Side-chain swaps in a minibinder against YecD

The target was YecD, a bacterial protein of the isochorismatase family. Its binding site consisted mostly of loops, which offered hydrophobic side chains alongside exposed backbone groups.

Target sequence: MGKALLVIDMLNDFVDEKGSLYVGEGARKVIPFIKQKIEEFRKEACPVVFVCDSHEKDDREFEMFPPHCISGSWGSEVISELELKKEDKIVKKRRYSAFYGTDLDLYLRERGINELFLVGVCTNICVLYTAKDARERGYSVKIYKDGVASFDKSVHEFALQEMKNTLGCELI

Starting binder, 71 residues: SRRRRELEEELADVRMKIRMFEGMIGNAREFLEENGPDAPGAKERAERIEYFNIFLARLRRRERELEAELS

The predicted pose of the binder on its target:
Amino acid sequence: MGKALLVIDMLNDFVDEKGSLYVGEGARKVIPFIKQKIEEFRKEACPVVFVCDSHEKDDREFEMFPPHCISGSWGSEVISELELKKEDKIVKKRRYSAFYGTDLDLYLRERGINELFLVGVCTNICVLYTAKDARERGYSVKIYKDGVASFDKSVHEFALQEMKNTLGCELI
Amino acid sequence: SRRRRELEEELADVRMKIRMFEGMIGNAREFLEENGPDAPGAKERAERIEYFNIFLARLRRRERELEAELS
Repeated sequence: MGKALLVIDMLNDFVDEKGSLYVGEGARKVIPFIKQKIEEFRKEACPVVFVCDSHEKDDREFEMFPPHCISGSWGSEVISELELKKEDKIVKKRRYSAFYGTDLDLYLRERGINELFLVGVCTNICVLYTAKDARERGYSVKIYKDGVASFDKSVHEFALQEMKNTLGCELI
Repeated sequence: SRRRRELEEELADVRMKIRMFEGMIGNAREFLEENGPDAPGAKERAERIEYFNIFLARLRRRERELEAELS
């Protein structure tokens, strides 16, 4: 029975104060917890997958949304506090869900992984949409409450309840 | 209809983005209120509020357009 940690969008543009789409102080507060979980999964030889928003400079999304996480930029890099390693898997995504248009499902299946632990930002967007896609694909999903954050307290709490009550995720 | 469903999906996405900008702007304002304009990081937050309001205005315009078409 295999498990993996998905570290969602802990990127400079979202989580560093100088980032183009800095989410807010709550995103900084979850960093120590996430760092600890990364270390725990590495010690257990369980995969740590960094899910990274990654856009080309001319992405049409930027007509209505600030340019962010442009491939090759500082903004698209995982924050240095989490100490990305060569052995960590990076999944680049261009939309909310880590599964949409990516190799994540294949990567997990090839390794016999059926249990996913989620941390990162934002609880009500990329975390929620990734959890939804994972559940629809038959993964067991656990959300570390102390490892997720969003731009607003009420949408954060709503998303946690949706993942628990509607999607069948476990909040731990 | 297919066209109506596509407009409703875009409207939902636009509304989510509006809420995101409102939240991020609110977080920046709260920081400034709690720490003052001269604190480390305050200038970046003030600039962010101005920048984000540009996109928020575009999104609110698009929201009104979609609401009118769906009415």

Two binder helices faced this site. Helix 1 ran from the target's Tyr96 and Ile125 toward its Phe151, Leu21 and Val23. Helix 2 spanned the target's Glu17–Tyr22 loop and a hydrophobic patch formed by Met64, Phe65 and Pro66, which helix 1 also touched.

All structures and outcomes were computed rather than measured, with each effect judged by comparing predicted interfaces. Every swap was made in the binder, on the best design so far, called the template.

1. Asp13→Ile, Met24→Trp and Leu59→Tyr were tried together. Asp13 had hydrogen-bonded to target Tyr96, Met24 had rested on target Leu21 and Val23, and Leu59 on target Met64. The variant underperformed severely in silico and could not be placed reliably on the target. A lost hydrogen bond or crowding by the larger rings may have been responsible.

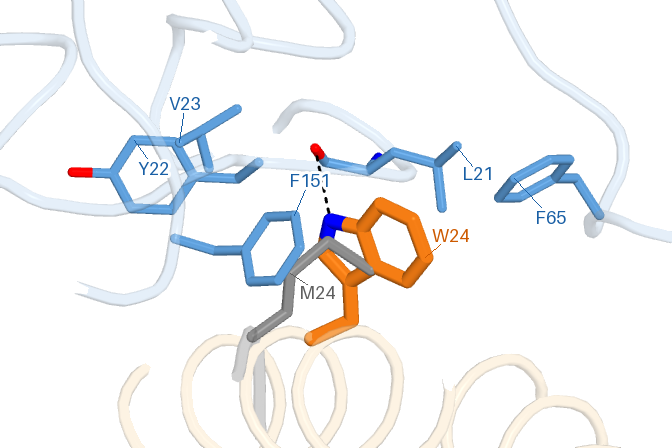
Met24→Trp near target Leu21, Val23 and Phe151, with the old side chain gray, the new one orange and target residues blue. The close-ups each come from a single predicted structure, whose polar contacts are dashed; some don't hold up in repeat predictions, and the text doesn't count them.

2. Gly23→Pro and Glu44→Gln changed residues that had grazed the target, at Phe151 and at Glu17 and Lys18 respectively. Arg48→Met replaced one that had hydrogen-bonded to the backbone of target Glu17 and Gly19 and leaned on Tyr22. In silico, this design underperformed by a wide margin. Pro23 pressed against target Phe151 and Asp152, Gln44 met target Lys18, and Met48 found no lasting partner. Binder Asn27 also lost its bond to target Val23. Proline lacks the backbone hydrogen that a helix needs, so it may have distorted helix 1.

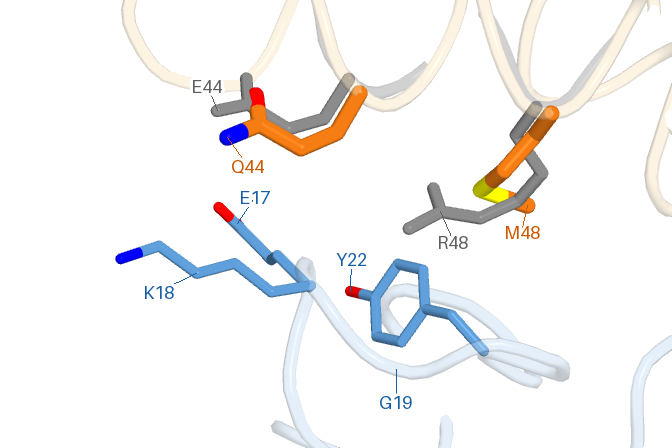
Arg48→Met and Glu44→Gln beside target Glu17, Lys18, Gly19 and Tyr22.

3. Phe52→His altered a helix 2 ring that had lain against target Leu21 and Pro66. Predicted performance was essentially unchanged, and the template kept phenylalanine. Histidine hydrogen-bonded to the backbone of target Ser20, apparently making up for the lost hydrophobic contact.

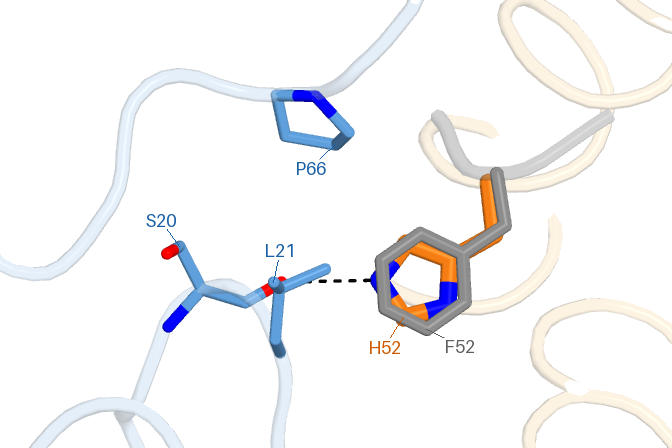
Phe52→His with target Ser20, Leu21 and Pro66.

4. Arg58→Lys exchanged a helix 2 residue that had leaned on target Met64. The variant ran about level with the template in silico and was not retained. Lysine touched the same methionine, probably because both side chains offer a long hydrocarbon stem beneath their charge.

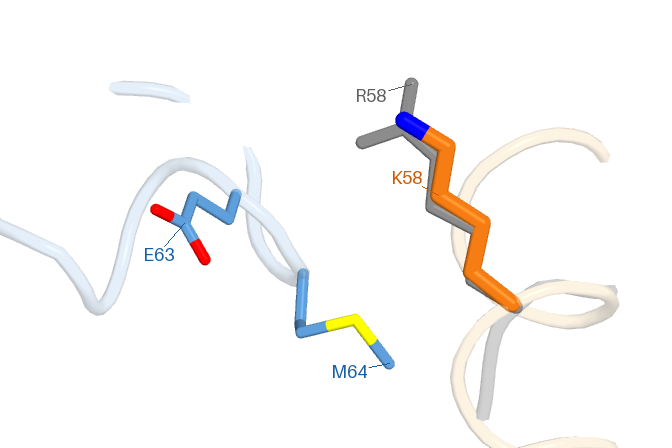
Arg58→Lys near target Glu63 and Met64.

5. Phe55→Leu removed a helix 2 ring that had covered target Met64, Phe65 and Pro66. It underperformed in silico. Leucine reached only Pro66, and binder Phe52 lost contact with target Leu21. The broad aromatic face seemed necessary to span the patch, and perhaps to position its neighbor one turn away.

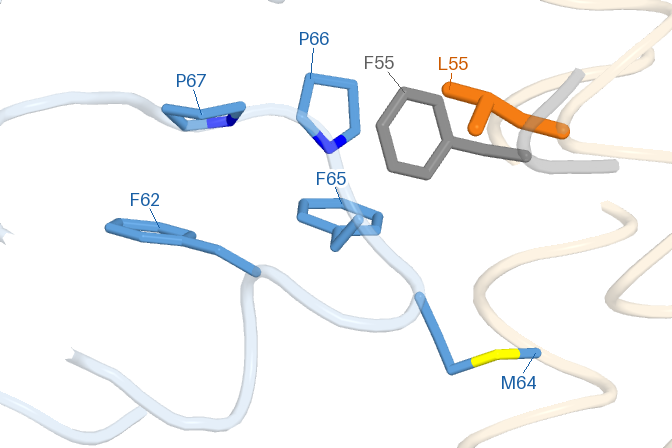
Phe55→Leu against target Met64, Phe65 and Pro66.

6. Phe21→Leu made the same exchange in helix 1, where the ring had touched target Phe65 and Pro66. This variant outperformed the starting design by a large margin in silico and became the template. Leucine kept both contacts, while binder Arg19 came to rest on target Phe151. The smaller side chain may have let helix 1 settle more comfortably into the site. One chemical change thus had opposite effects at two positions facing the same patch.

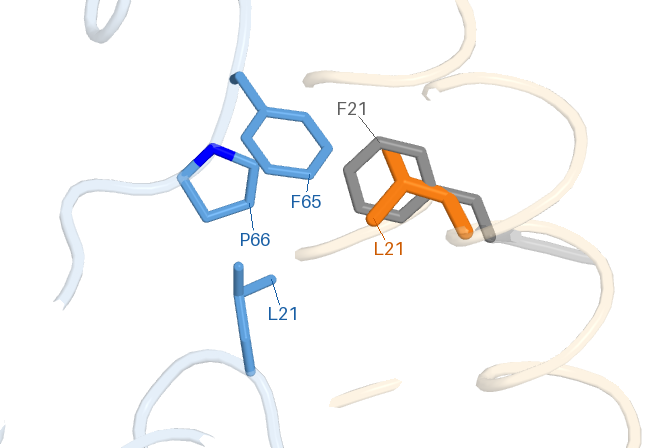
Binder Phe21→Leu with the target's Leu21, Phe65 and Pro66.

7. Met16→Ile, Phe52→His and Leu59→Asn were combined. On the target, the first residue had touched Ile125, the second Leu21 and Pro66, and the third Met64. The combination underperformed in silico. Ile16 added target Tyr96 and Tyr129, while His52 and Asn59 bonded to the target backbone at Ser20 and Met64. However, binder Met24 left target Val23, and salt bridges to target Glu61 and Glu25 disappeared. Since His52 had been tolerated alone, the branched isoleucine or the polar asparagine was the likelier cause.

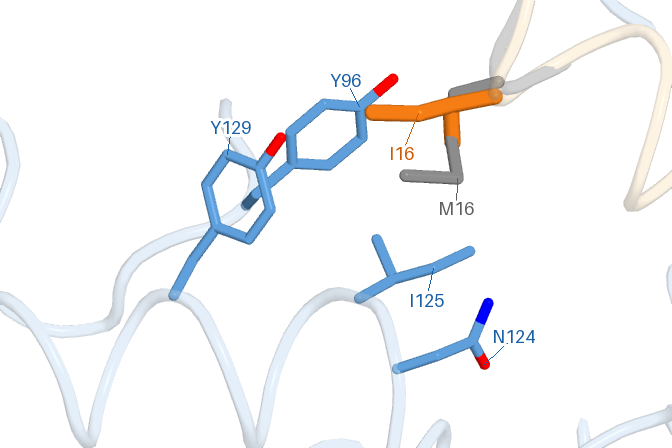
Met16→Ile among target Tyr96, Ile125 and Tyr129.

8. Arg58→Lys was tried on the current template, in which the arginine both touched target Met64 and hydrogen-bonded to the backbone of Glu63. There was no appreciable change in silico, so arginine stayed. Lysine reproduced both interactions, suggesting that either long, basic side chain could serve.

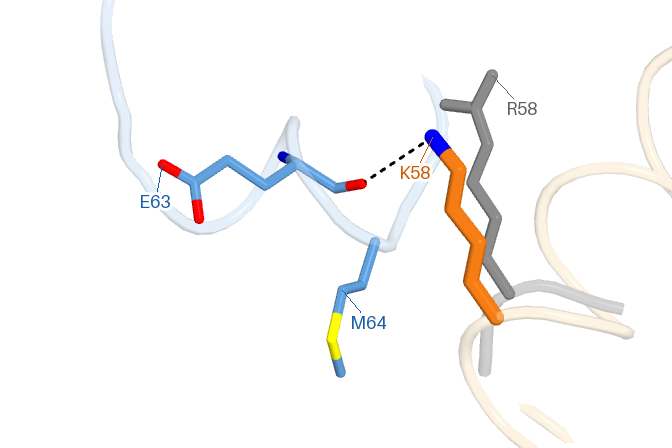
Arg58→Lys alongside target Glu63 and Met64.

9. Asp13→Leu and Met20→Val accompanied the reversal Leu21→Phe. Asp13 had bonded to target Tyr96, Met20 had touched target Phe151, and binder Leu21 had met target Phe65 and Pro66. The design underperformed heavily in silico. Leu13 made no stable contact, although Val20 and Phe21 kept their predecessors' partners. Binder Met16 gained target Tyr96, but binder Lys17 and Arg19 parted from target Glu61 and Phe151. Undoing the swap of trial 6 probably explained much of the decline.

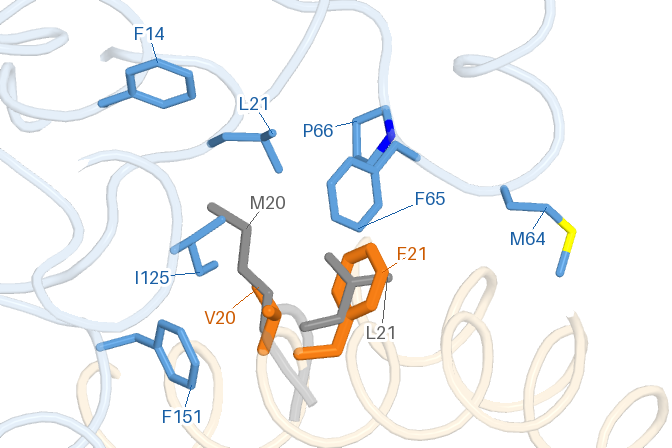
Met20→Val and Leu21→Phe near target Phe65, Pro66 and Phe151.

10. Arg19→Ala, Met20→Phe and Met24→Leu all fell in helix 1. Arg19 and Met20 had both touched target Phe151, and Met24 had lain on target Leu21 and Val23. In silico, the variant outperformed the template, and all three swaps were carried forward. Phe20 reached target Leu21, Val23, Phe65 and Phe151, Leu24 joined target Leu21 and Phe151, and Ala19 only skimmed Phe151. Binder Met16 gained target Tyr96 and Tyr129, while helix 2 gave up target Glu25 and Tyr22. The new ring plausibly filled a hydrophobic hollow between the loops, although no swap was tested alone.

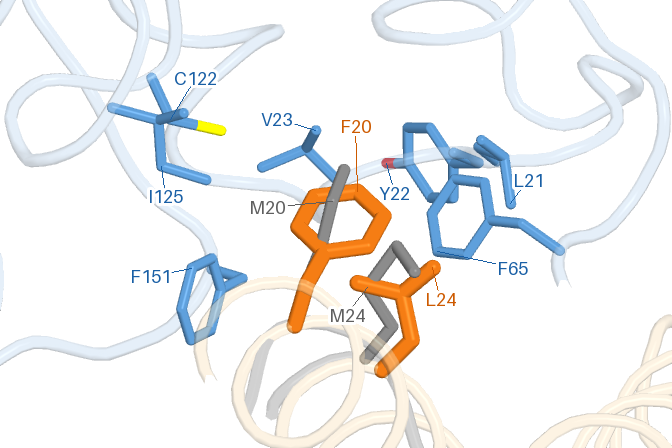
Met20→Phe and Met24→Leu among target Leu21, Val23, Phe65 and Phe151.

11. Arg45→Tyr, Phe52→Ile and Leu59→Phe lay along helix 2. Arg45 had formed a salt bridge with target Glu17, Phe52 had covered target Leu21 and Pro66, and Leu59 had touched target Met64. The result underperformed sharply in silico. Phe59 extended to target Phe65, but neither Tyr45 nor Ile52 held a contact, and helix 1 lost target Tyr129 and Glu61. The added packing apparently could not offset the missing charge pair and ring.

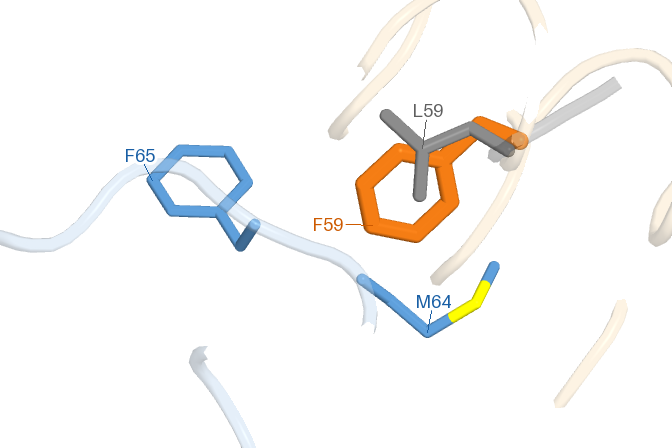
Leu59→Phe beside target Met64 and Phe65.

12. Leu21→Phe, Gly23→Pro and Asn27→Val changed helix 1. The leucine had rested on target Phe65 and Pro66, the glycine had brushed target Phe151, and the asparagine had hydrogen-bonded to the target backbone at Val23 and Phe151. This set underperformed greatly in silico, with no dependable binding arrangement predicted. Each swap was suspect: the first restored a disfavored ring, the second could bend the helix, and the third removed hydrogen-bonding groups.

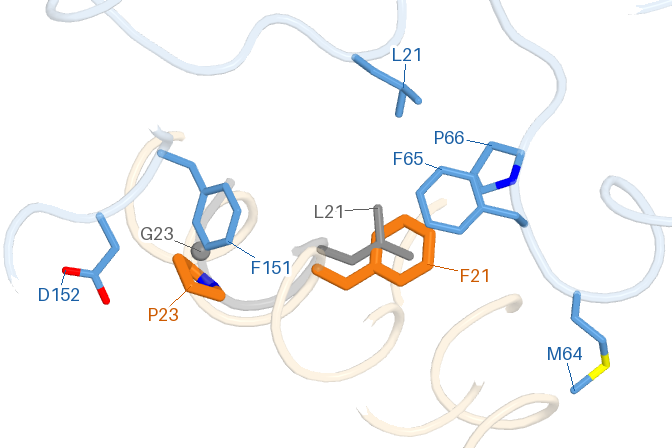
Leu21→Phe and Gly23→Pro with target Phe65, Pro66, Phe151 and Asp152.

13. Met16→Leu, Ala19→Glu and Phe55→Tyr were made together. Met16 had contacted target Tyr96, Ile125 and Tyr129, Ala19 had skimmed target Phe151, and Phe55 had spanned target Met64 to Pro66. The variant roughly matched the template in silico and was set aside. Leu16 lost only Tyr129, Glu19 leaned on Phe151, and Tyr55 covered the whole patch, though binder Lys17 lost its salt bridge to target Glu61. Keeping position 16 hydrophobic and position 55 aromatic probably preserved the fit.

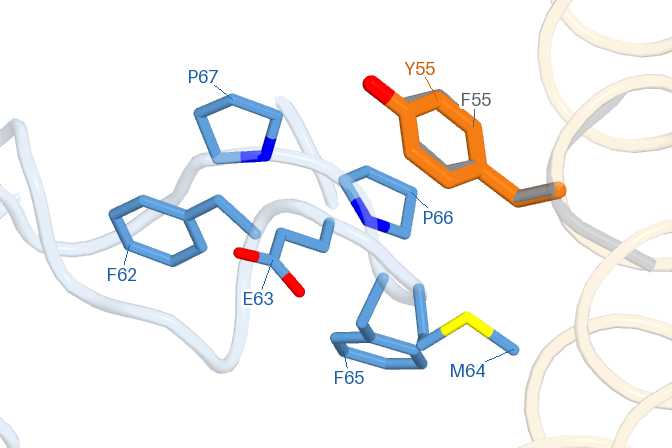
Phe55→Tyr over target Met64, Phe65 and Pro66.

14. Gly23→Ile was joined by Arg58→Lys and Leu59→Val. Gly23 had scarcely met target Phe151, while the other two had touched target Met64, with Arg58 also bonding to target Glu63. In silico, the design fell far short of the template. Lys58 and Val59 stayed on Met64, but the Glu63 bond disappeared. Ile23 pressed on target Phe151 and Asp152, binder Asn27 lost both backbone bonds, and binder Leu24 left target Leu21. As in trial 2, added bulk at position 23 may have pushed helix 1 away.

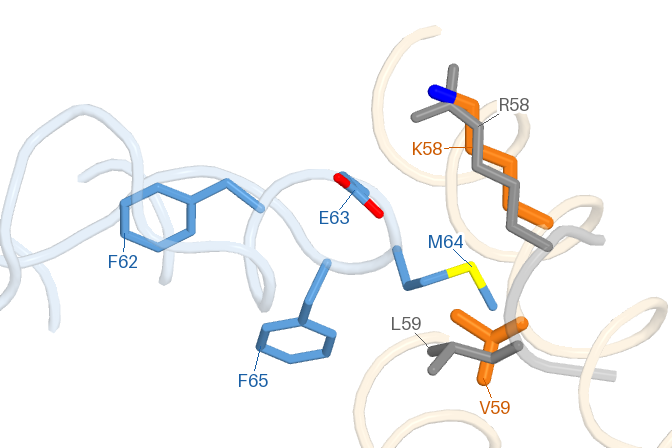
Arg58→Lys and Leu59→Val near target Glu63, Met64 and Phe65.

15. Arg48→Ile, Phe55→Arg and Leu59→Tyr altered helix 2. Arg48 had bonded to target Glu17 and Gly19, Phe55 had covered target Met64 to Pro66, and Leu59 had shared Met64. The variant underperformed drastically in silico, and its position on the target was too uncertain for contacts to be read. Placing a charge against the hydrophobic patch was one plausible cause.

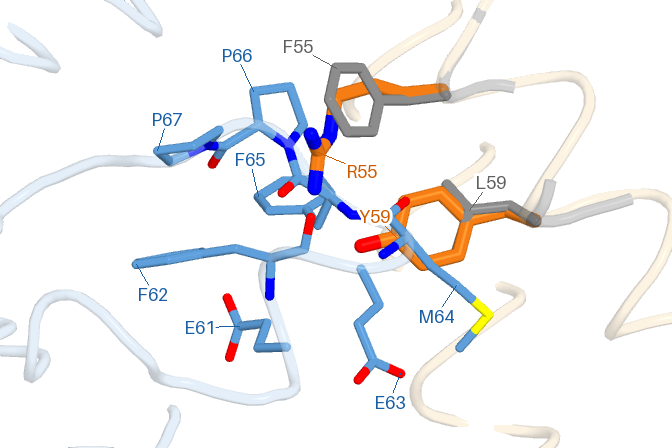
Phe55→Arg and Leu59→Tyr, overlaid on the template's pose, with target Met64, Phe65 and Pro66.

16. Leu24→Val, Asn27→Ser and Arg48→Leu each shortened a side chain. Leu24 had touched target Leu21 and Phe151, Asn27 had bonded to target Val23 and Phe151, and Arg48 to target Glu17 and Gly19. Together the swaps underperformed in silico. Val24 merely grazed target Tyr22, Ser27 grazed target Phe151, and Leu48 had no regular partner. Binder Ala19 gained Phe151, but binder Met16 lost target Tyr96 and Tyr129. The shorter residues at 24 and 27 probably lacked the reach to secure helix 1.

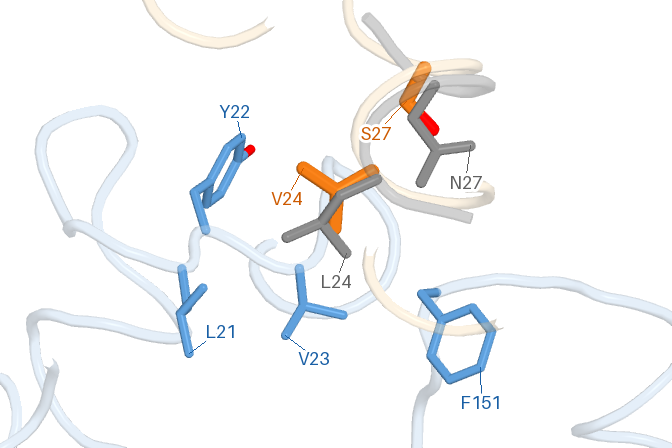
Leu24→Val and Asn27→Ser facing target Leu21, Tyr22, Val23 and Phe151.

17. Arg48→Asn, Phe52→Leu and Leu59→Phe were combined. On the target, the arginine had bonded to Glu17 and Gly19, the phenylalanine had covered Leu21 and Pro66, and the leucine had met Met64. This design underperformed by a large margin in silico. Asn48 only brushed target Ser20, and Leu52 hardly reached the ring's former partners. Phe59 added target Phe65, while helix 1 lost contacts with target Tyr96 and Glu61. As in trial 11, losing the ring at 52, adding one at 59, or both may have unsettled the fit.

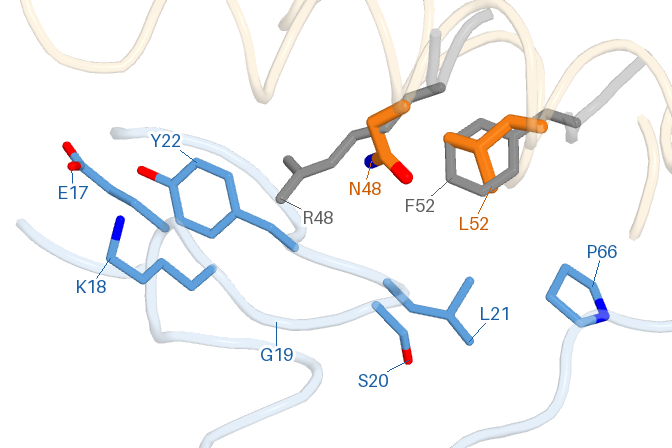
Phe52→Leu and Arg48→Asn beside the target's Glu17–Tyr22 loop and Pro66.

18. Arg48→Asn was tried alone, replacing the residue bonded to the backbone of target Glu17 and Gly19. The variant performed on a par with the template in silico, and the template was kept. Asn48 made no persistent contact, and binder Lys17 lost its salt bridge to target Glu61. These interactions therefore appeared dispensable, which pointed to positions 52 and 59 as the source of the decline in trial 17.

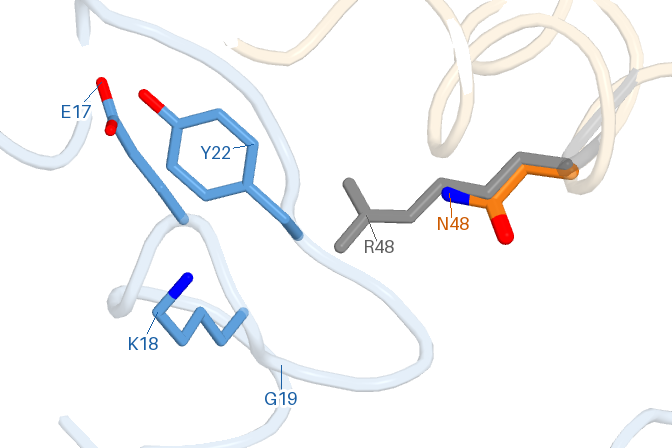
Arg48→Asn near target Glu17, Lys18, Gly19 and Tyr22.

The best design overall came from trial 10 and carried Arg19→Ala, Met20→Phe, Phe21→Leu and Met24→Leu. It far outperformed the starting binder in silico, and its interface was predicted with confidence.

Final sequence: SRRRRELEEELADVRMKIAFLEGLIGNAREFLEENGPDAPGAKERAERIEYFNIFLARLRRRERELEAELS

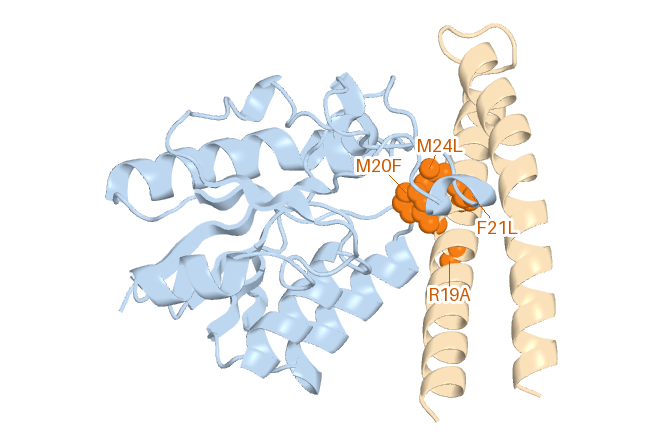
The whole final complex, with the target pale blue, the binder pale orange and side chains that differ from the start as orange spheres.

Against YecD, the predictions favored hydrophobic side chains sized to their positions. On binder helix 1, the clearest preference was leucine over phenylalanine at 21, facing target Phe65 and Pro66. Binder Phe20 and Leu24, favored as a group with Ala19, packed between target Leu21 and Phe151. The best design also kept a hydrophobic residue at 16 and hydrogen bonds from its Asp13 and Asn27, though none of these was tested alone.

On helix 2, the predictions favored an aromatic ring at 55 across target Met64 to Pro66, and either phenylalanine or histidine at 52. Position 58 accepted arginine or lysine, and position 48 tolerated asparagine despite the lost bonds. The predictions argued against leucine at 55. Less certainly, because these swaps came only in combinations, they also argued against bulk or proline in place of Gly23, aliphatic residues at 52, and replacing Leu59.